Biochemist: What surface of the target does the binder cover?

Structural biologist: A helical patch on a serine aminopeptidase S33 domain-containing protein from Hyphomicrobiales, where nonpolar side chains lie among charged ones. Everything we say about structures and binding comes from computation, not measurement.

Biochemist: The target sequence is: MFDGSYTLDTKTGAALHVHHARATGPARAIVLVHHGLAEHAGRYGDLAAALAAKGCHVFAHDHRGHGSTTAADAPLRRFARRNGAEKVLTDCRAVHLDATARHPGLPVIVFGHSMGGLIALNYAERHGRELAGVAVWNANFTAGLEERVGRLALKVEKALKGSDVPSGILQRATFEAWGKAISPRRTMQDWLSHDPAAVDAFIADPLCGFAPTLSMMEDVMALIFQGGSEAGLAMLPAELPVHCLGGTADPATDKGEAVTVLAGRLRLAGVRDVTLQIVEGARHETLNEVPVYRAPAMAGLFGWLDRIVPAGGAAPRPG

The starting minibinder is: DENATFKEELKELMKMLKQMKKDGEISKEEAKAYFKAAYQIFKEEGGDDDDDEDEFEDFLKDLLD

Co-folded model of the target and the binder:
């Protein structure tokens, strides 16, 4: 559980809603959490409690266009009027600096799930020299012809319908297709988890499962193409530990294959410490899966954290 | 060539629109509007010679069948 929340004003004009959990006992690291598309940071309370018990201060903010964060140009379902992908990353930077100011001298780790994994990797490409590690879970950086066609379809649909409405084409190609990939199914959101209570809670939450605007989806595509580009990956420090995780029952990552490809591309780009975990049978929301899938994922995360930020010592950050 | 890459993307978009029309997911009118908007974007990015125009007229005919 989080200990509380506060508002952080940023230079992008956002008033970020930030959840915080204090480390129990001696602190060894700060963890910044980047949530996925059409959800919010409040859903990460169990992760935050587990990290806090492991000596981590945890900060998890609602991205612009999500949850309780407000900005004049970012109503629910839109990142920004213009430059939304960059404003999202600038807001992440504000949270990072604020967390370090509150808890100076600690190594900083970023954890991102799904779209939050896209954001986390893009963030590390800009600021990775200030990080002790980045966890990129359930993120799909595939950027081939099909994805370029999807980007063109968004541009076309925006020209016809405007930036502030949902994409009919992309909704069918993503959320509908992912829901249909689970057979038999109880709901169209079953691709998220095997746990019916977790799925029902997602459906019941009015801040979850909304249809993103065309503008937001263009910004998500920008994070994919920019962060997954050879130029983007080359910006990562060679020594930065990267933890990738996916599940073989996740239709949004091509049954985890997109995660395996990312790990290989990271290694080819020169990142020396890439940890890949594929959880056989897990669906998209590994943190909200049933124990047979969630438990090995959590064990992998904590084993990785123990290795990169050992108790009693901060990892050397500047050479 | 950026025009060649965009032309490849446009061709694949047209195939996608044709399939969506056949599946009943978009109307004939929507497919036509999407095609025309995509072709306009192509023209604005410098891809409008006589061969391109003929090829896209053929796609429009095929799309609307």
């Amino acid at each position: 559980m989080f200990d509380g929340s506060y508002t952080l004003d940023t230079k992008t004009g956002a008033a970020l809603h930030v959840h915080h959990a204090r480390a129990t006992g001696p602190a060894r690291a700060i963890v910044l959490v980047h949530h996925g598309l059409a959800e919010h940071a409040g859903r990460y309370g169990d992760l935050a409690a587990a990290l806090a018990a492991k000596g981590c201060h945890v900060f998890a903010h609602d991205h612009r266009g999500h949850g309780s964060t407000t900005a004049a140009d970012a109503p629910l379902r839109r990142f920004a009027r213009r430059n939304g992908a960059e404003k999202v990353l600038t807001d992440c930077r504000a949270v990072h600096l604020d967390a370090t100011a509150r808890h100076p001298g600690l190594p900083v780790i970023v954890f991102g799930h799904s779209m939050g994994g896209l954001i986390a990797l893009n963030y590390a490409e800009r600021h990775g020299r200030e990080l002790a590690g980045v966890a990129v879970w359930n993120a799909n950086f595939t950027a081939g012809l099909e994805e370029r066609v999807g980007r063109l379809a968004l541009k076309v649909e925006k020209a016809l319908k405007g930036s502030d409405v949902p994409s009919g084409i992309l909704q069918r190609a993503t959320f509908e297709a992912w829901g249909k990939a689970i057979s038999p199914r109880r709901t169209m959101q079953d691709w998220l988890s095997h746990d019916p209570a977790a799925v029902d809670a997602f459906i019941a939450d009015p801040l979850c499962g909304f249809a993103p605007t065309l503008s937001m989806m263009e910004d998500v595509m920008a994070l994919i193409f920019q962060g997954g580009s050879e130029a983007g990956l080359a910006m990562l420090p060679a020594e930065l530990p990267v933890h990738c995780l996916g599940g073989t029952a996740d239709p949004a990552t091509d049954k985890g294959e997109a995660v395996t490809v990312l790990a290989g591309r990271l290694r080819l780009a020169g990142v020396r410490d890439v940890t890949l975990q594929i959880v056989e049978g897990a669906r998209h929301e590994t943190l909200n899966e049933v124990p047979v899938y969630r438990a090995p994922a959590m064990a992998g995360l904590f084993g990785w954290l123990d290795r990169i930020v050992p108790a009693g010592g901060a990892a050397p950050r500047p050479g | 060539d950026e025009n060649a890459t965009f032309k490849e993307e446009l061709k694949e978009l047209m195939k996608m629109l044709k399939q969506m029309k056949k599946d009943g997911e978009i109307s004939k009118e929507e497919a036509k509007a999407y095609f025309k908007a995509a072709y306009q974007i192509f023209k604005e990015e410098g891809g409008d010679d006589d061969d391109d125009e003929d090829e896209f007229e053929d796609f429009l005919k095929d799309l609307l069948d």

How do they meet?

Structural biologist: The binder's first helix lies along target Leu145, Val149, Leu152 and Ala153, and its second covers Val156 and Leu160. Both reach Ile169. Binder Glu9, Glu25 and Glu45 form salt bridges with target Arg148, Arg172 and Lys155, respectively.

Biochemist: Each step changes the binder and is compared with the working design, the best so far. What does p.Thr5Met/p.Glu9Ala/p.Lys11Arg do?

Structural biologist: It is predicted to be tolerated, ranking about level, so the working design stays. In the first helix, Ala9 loses the salt bridge but touches target Arg148 and Val149, while Met5 rests against Arg148, which threonine only grazed. Position 11 stays off the interface. Added nonpolar contact may offset the lost charge pair.

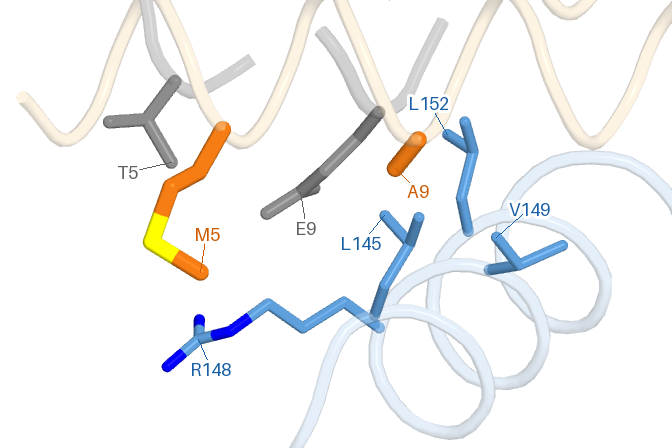
p.Glu9Ala and p.Thr5Met by target Leu145, Arg148, Val149 and Leu152, with old side chains gray, new ones orange and target residues blue. Each close-up shows one of several predicted models, with close polar atoms joined by dashes; the text follows the consensus of the predictions, so the two can differ.

Biochemist: And p.Leu13Ile/p.Ile26Ala/p.Ala33Val?

Structural biologist: It ranks lower and is dropped. Binder Leu13 sits against target Val149, Leu152 and Ala153, whereas Ile26 and Ala33 are peripheral. Isoleucine branches nearer the backbone and may fit there less well, but the variant cannot be placed reliably, so its contacts are unknown.

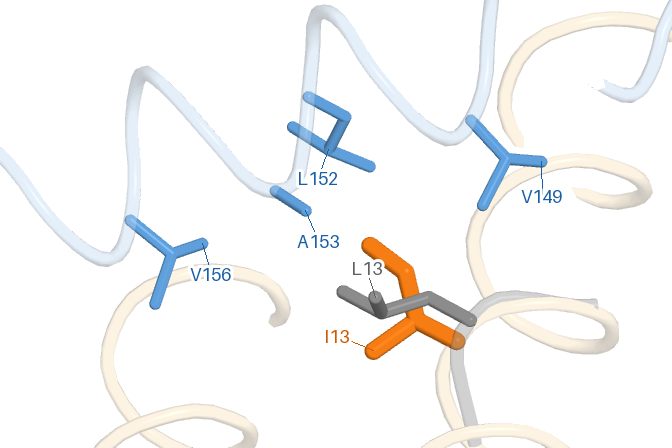
p.Leu13Ile near target Val149, Leu152, Ala153 and Val156.

Biochemist: What about p.Glu25Gln/p.Tyr34Ile/p.Glu45Thr?

Structural biologist: Predicted binding is much weaker, and the arrangement is uncertain. The binder gives up the charges that pair with target Arg172 and Lys155. It also loses the second-helix ring that spans target Val156, Glu157, Leu160 and Ile169 and hydrogen-bonds to Lys161. Any of these losses could matter.

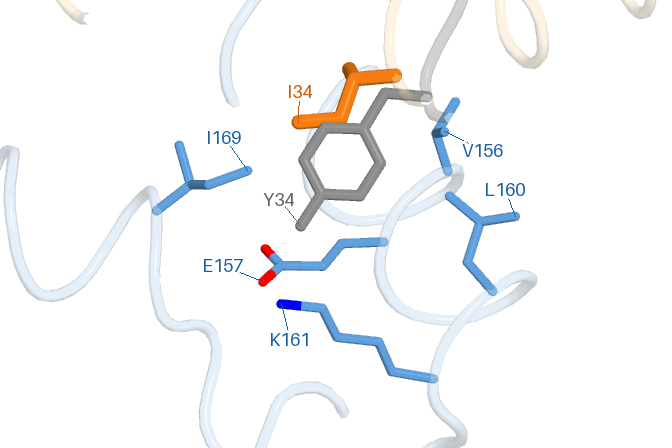
p.Tyr34Ile with target Val156, Glu157, Leu160, Lys161 and Ile169.

Biochemist: How does p.Leu13Met/p.Met20Leu/p.Ala37Pro fare?

Structural biologist: It ranks far lower, with no dependable model of the complex. Binder Ala37 lies within the second helix against target Leu160. Proline lacks the amide hydrogen a helix needs, so I suspect distortion, though altering Leu13 or Met20, which meets target Ile169, could contribute.

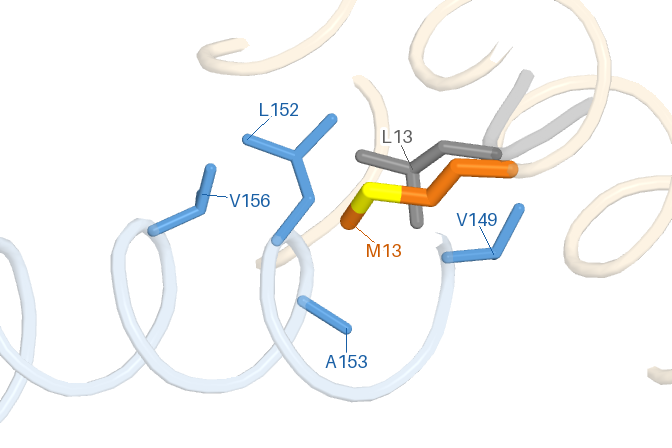
p.Leu13Met beside target Val149, Leu152, Ala153 and Val156.

Biochemist: Suppose we take p.Leu10Met/p.Ala37Pro/p.Glu45Lys.

Structural biologist: That is predicted to be severely damaging, and the docking is again unresolved. Binder Leu10 only brushes target Leu152, so the likelier causes are the proline and Lys45, which puts a positive charge where glutamate paired with target Lys155.

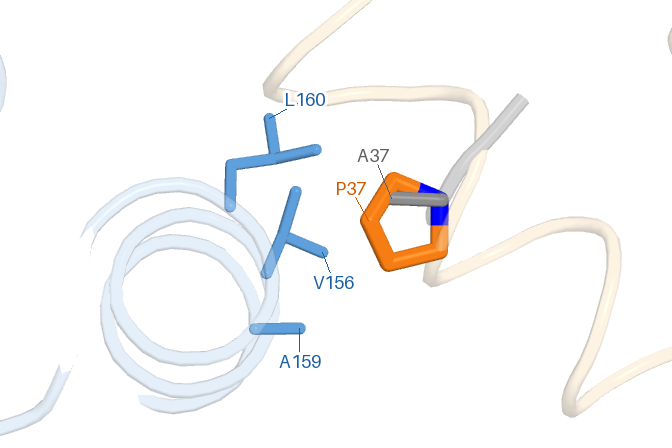
p.Ala37Pro, laid onto the earlier design's pose, by target Val156, Ala159 and Leu160.

Biochemist: What happens with p.Glu9Gln/p.Glu25Trp/p.Ala33Leu?

Structural biologist: Predicted binding is weaker. The binder loses the acids facing target Arg148 and Arg172, and gains bulk in the loop and near target Leu160. Since Ala9 was tolerated earlier, the Arg148 bridge alone seems an incomplete explanation. The model is too uncertain to say more.

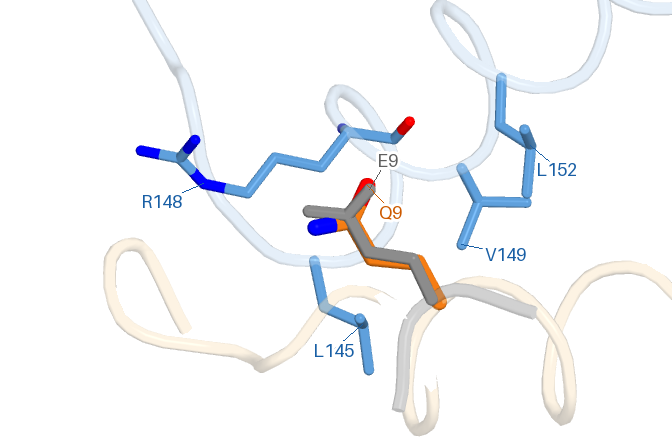
p.Glu9Gln among target Leu145, Arg148, Val149 and Leu152.

Biochemist: And p.Glu9Leu/p.Met16Leu/p.Ile26Asp?

Structural biologist: This ranks lower too, without a trustworthy placement. Leu9 cannot form the bridge to target Arg148, and Leu16 shortens a side chain that reaches target Ile169. Asp26 makes a nonpolar loop position charged, which might unsettle the binder's own fold. We still hold the starting design.

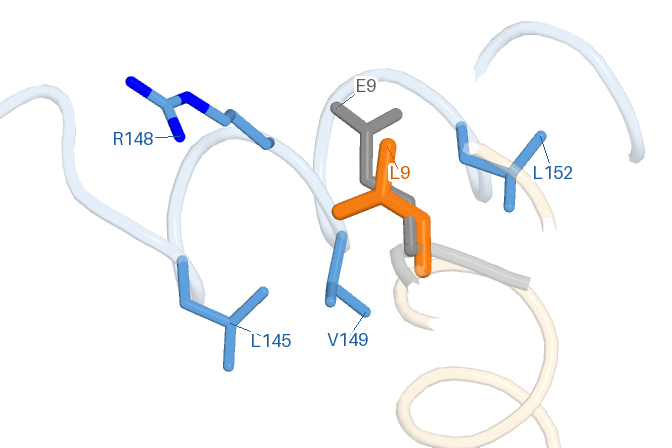
p.Glu9Leu alongside target Leu145, Arg148, Val149 and Leu152.

Biochemist: Where does p.Glu8Asp/p.Glu12Asp/p.Glu45Leu land?

Structural biologist: It ranks much lower, and no clear binding mode emerges. Binder Glu8 and Glu12 lie against target Leu145, with Glu12 also reaching Val149. Aspartate keeps the charge but is shorter and less comfortable in a helix, which may cost that packing. Leu45 also removes the partner of target Lys155.

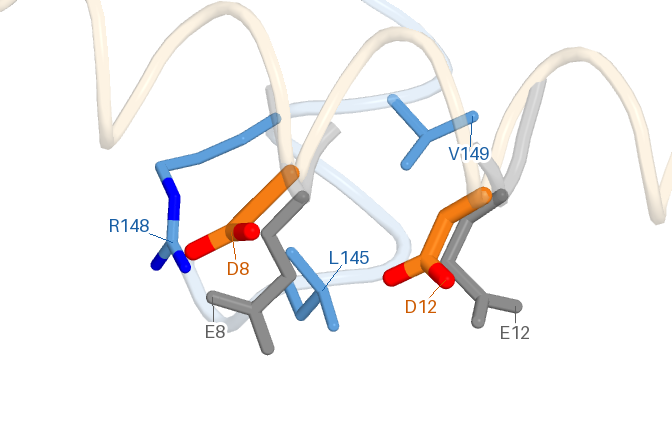
p.Glu12Asp and p.Glu8Asp near target Leu145, Arg148 and Val149.

Biochemist: What of p.Met16Leu/p.Tyr34His/p.Ala38Gly?

Structural biologist: Predicted binding is much stronger, and this becomes the working design. His34 keeps target Val156 and Leu160 but lets go of Glu157, Ile169 and the Lys161 hydrogen bond. Leu16 only skims Ile169 and Arg172, and Gly38, like alanine, hardly reaches Val156. Elsewhere, binder Met20 now lies against target Arg172 and Asp23 forms a salt bridge with it, although Glu25 comes near the like-charged target Glu176.

Smaller side chains may let the helices settle differently. No single change can take the credit, and Leu16 also appeared in a lower-ranking variant.

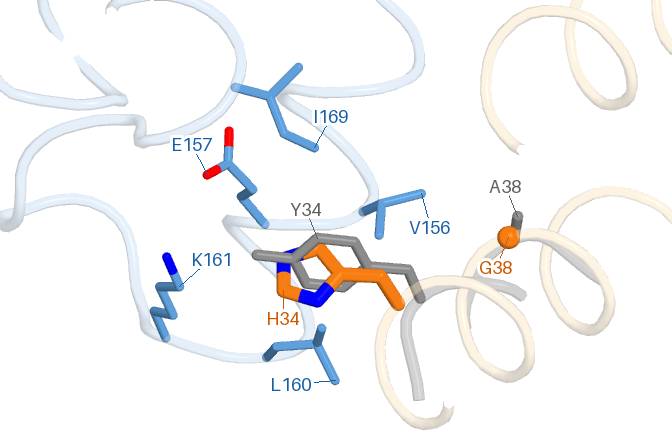
p.Tyr34His and p.Ala38Gly with target Val156, Glu157, Leu160, Lys161 and Ile169.

Biochemist: From there, what does p.Thr5Met/p.Ala33Gln/p.Ala37Val do?

Structural biologist: It is predicted to be advantageous, and all three carry forward. Binder Val37 touches target Val156 as well as Leu160, plausibly filling space alanine left open. Gln33 maintains contact with Leu160, and Met5 again leans on Arg148.

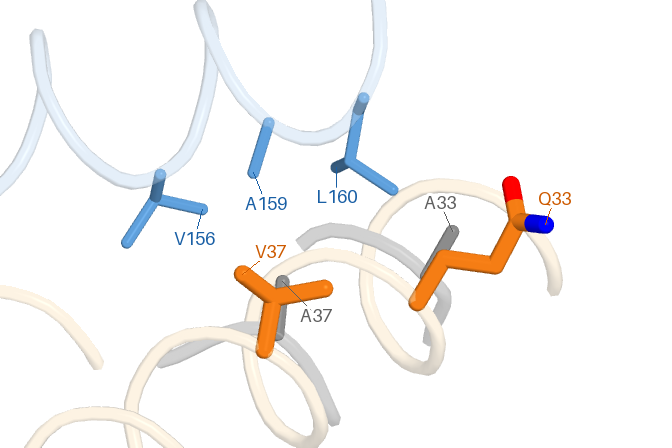
p.Ala37Val and p.Ala33Gln by target Val156, Ala159 and Leu160.

Biochemist: How about p.Met14Leu/p.Lys32Arg/p.Phe42His?

Structural biologist: It ranks far lower and is set aside. Binder positions 14 and 32 stay clear of the target. His42 gains contact with target Leu152, but binder Leu10 loses that residue and Leu13 loses Ala153. Perhaps a polar ring suits this nonpolar spot poorly, or the changes disturb how the binder's helices fit together.

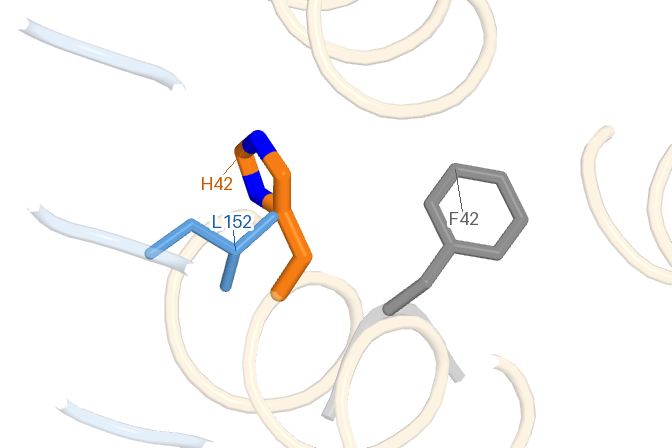
p.Phe42His next to target Leu152.

Biochemist: And p.Leu13Phe/p.Glu44Asp/p.Phe59Met?

Structural biologist: Predicted binding is stronger, making this the working design. Phe13 retains target Val149, Leu152 and Ala153 and extends to Val156, though binder Leu10 slips off Leu152. Neither Asp44 nor third-helix Met59 engages the target. A broad ring may cover this nonpolar patch better than leucine, isoleucine or methionine, but that change is never tested alone.

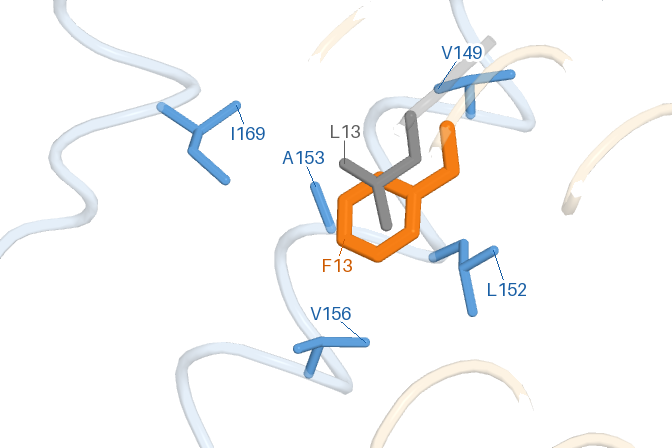
p.Leu13Phe among target Val149, Leu152, Ala153, Val156 and Ile169.

Biochemist: What comes of p.Glu12Ala/p.Ala31Leu/p.Asp54Glu?

Structural biologist: The set is predicted to be damaging, so it is not kept. Ala12 still touches target Leu145, and binder positions 31 and 54 remain outside the interface. The contacts leave the decline unexplained, though alanine offers less surface than glutamate.

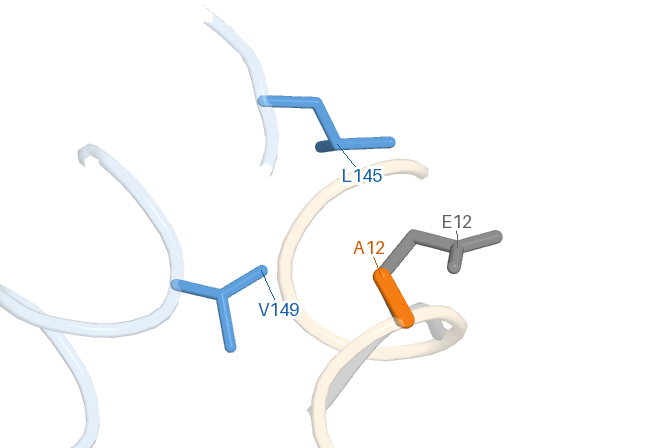
p.Glu12Ala near target Leu145 and Val149.

Biochemist: Then p.Asp1Ser/p.Lys32Arg/p.Asp48Leu?

Structural biologist: It ranks higher and takes over as the working design. None of these positions has lasting contact with the target, before or after. Yet binder Glu9 now reaches target Leu145, and Phe42 meets Leu152. The effect looks indirect, perhaps from removing negative charge from a very acidic binder. Arg32 has now appeared in both a gain and a loss.

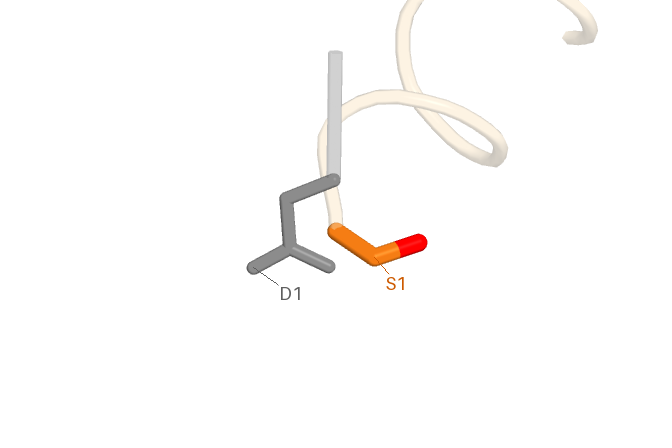
p.Asp1Ser, with no target residue close enough to be drawn.

Biochemist: What does p.Glu25Asp/p.Phe42Met/p.Glu45Leu give?

Structural biologist: Predicted binding is weaker, and the working design stands. Asp25 keeps the bridge to target Arg172 and avoids Glu176, while Met42 still touches Leu152. Leu45, however, loses the bridge to Lys155 and leaves the interface. That is the most visible cost, though losing the ring at 42 may also count.

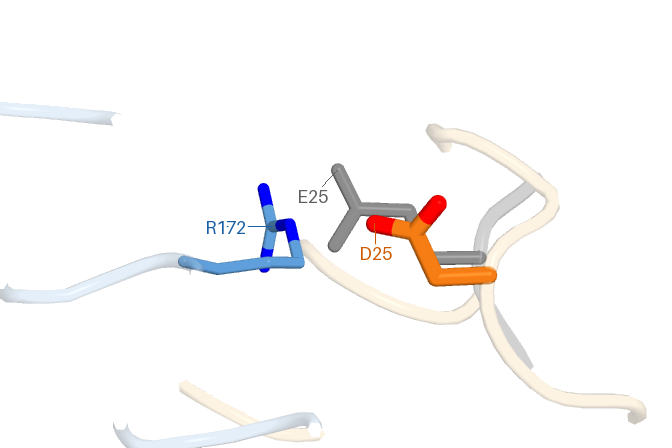
p.Glu25Asp beside target Arg172.

Biochemist: Which design is best overall?

Structural biologist: The one reached with p.Asp1Ser/p.Lys32Arg/p.Asp48Leu. It ranks far above the start and has a confidently predicted interface. Its sequence is: SENAMFKEELKEFMKLLKQMKKDGEISKEEARQHFKVGYQIFKDEGGLDDDDEDEFEDMLKDLLD

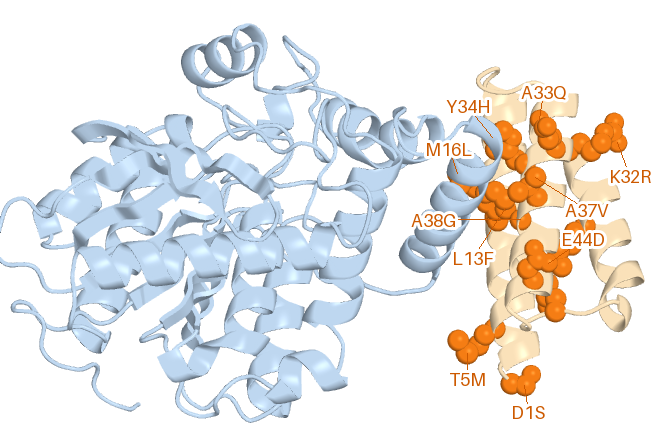
The whole final complex, with the target pale blue, the binder pale orange and side chains that differ from the start as orange spheres.

Biochemist: So what does this target want from a binder?

Structural biologist: The predictions favor nonpolar coverage of the target stretch from Val149 to Leu160, bearing in mind that changes always come in groups. On the binder, that means a broad aromatic at 13, a compact ring such as histidine at 34, a small hydrophobic such as valine at 37, and Ile41 and Phe42 against target Leu152. Binder Gln33 borders target Leu160, Met20 covers Ile169 and Arg172, and the long glutamates at 8, 9 and 12 lie over Leu145.

Around that patch, they favor acids facing the target's positive charges: binder Asp23 and Glu25 for Arg172, and Glu45 for Lys155. Every variant replacing Glu45 ranks lower, whereas the bridge from Glu9 to target Arg148 seems more negotiable. The predictions argue against proline at binder position 37, histidine at 42, shorter side chains at 8 and 12, and a neutral or positive residue at 45.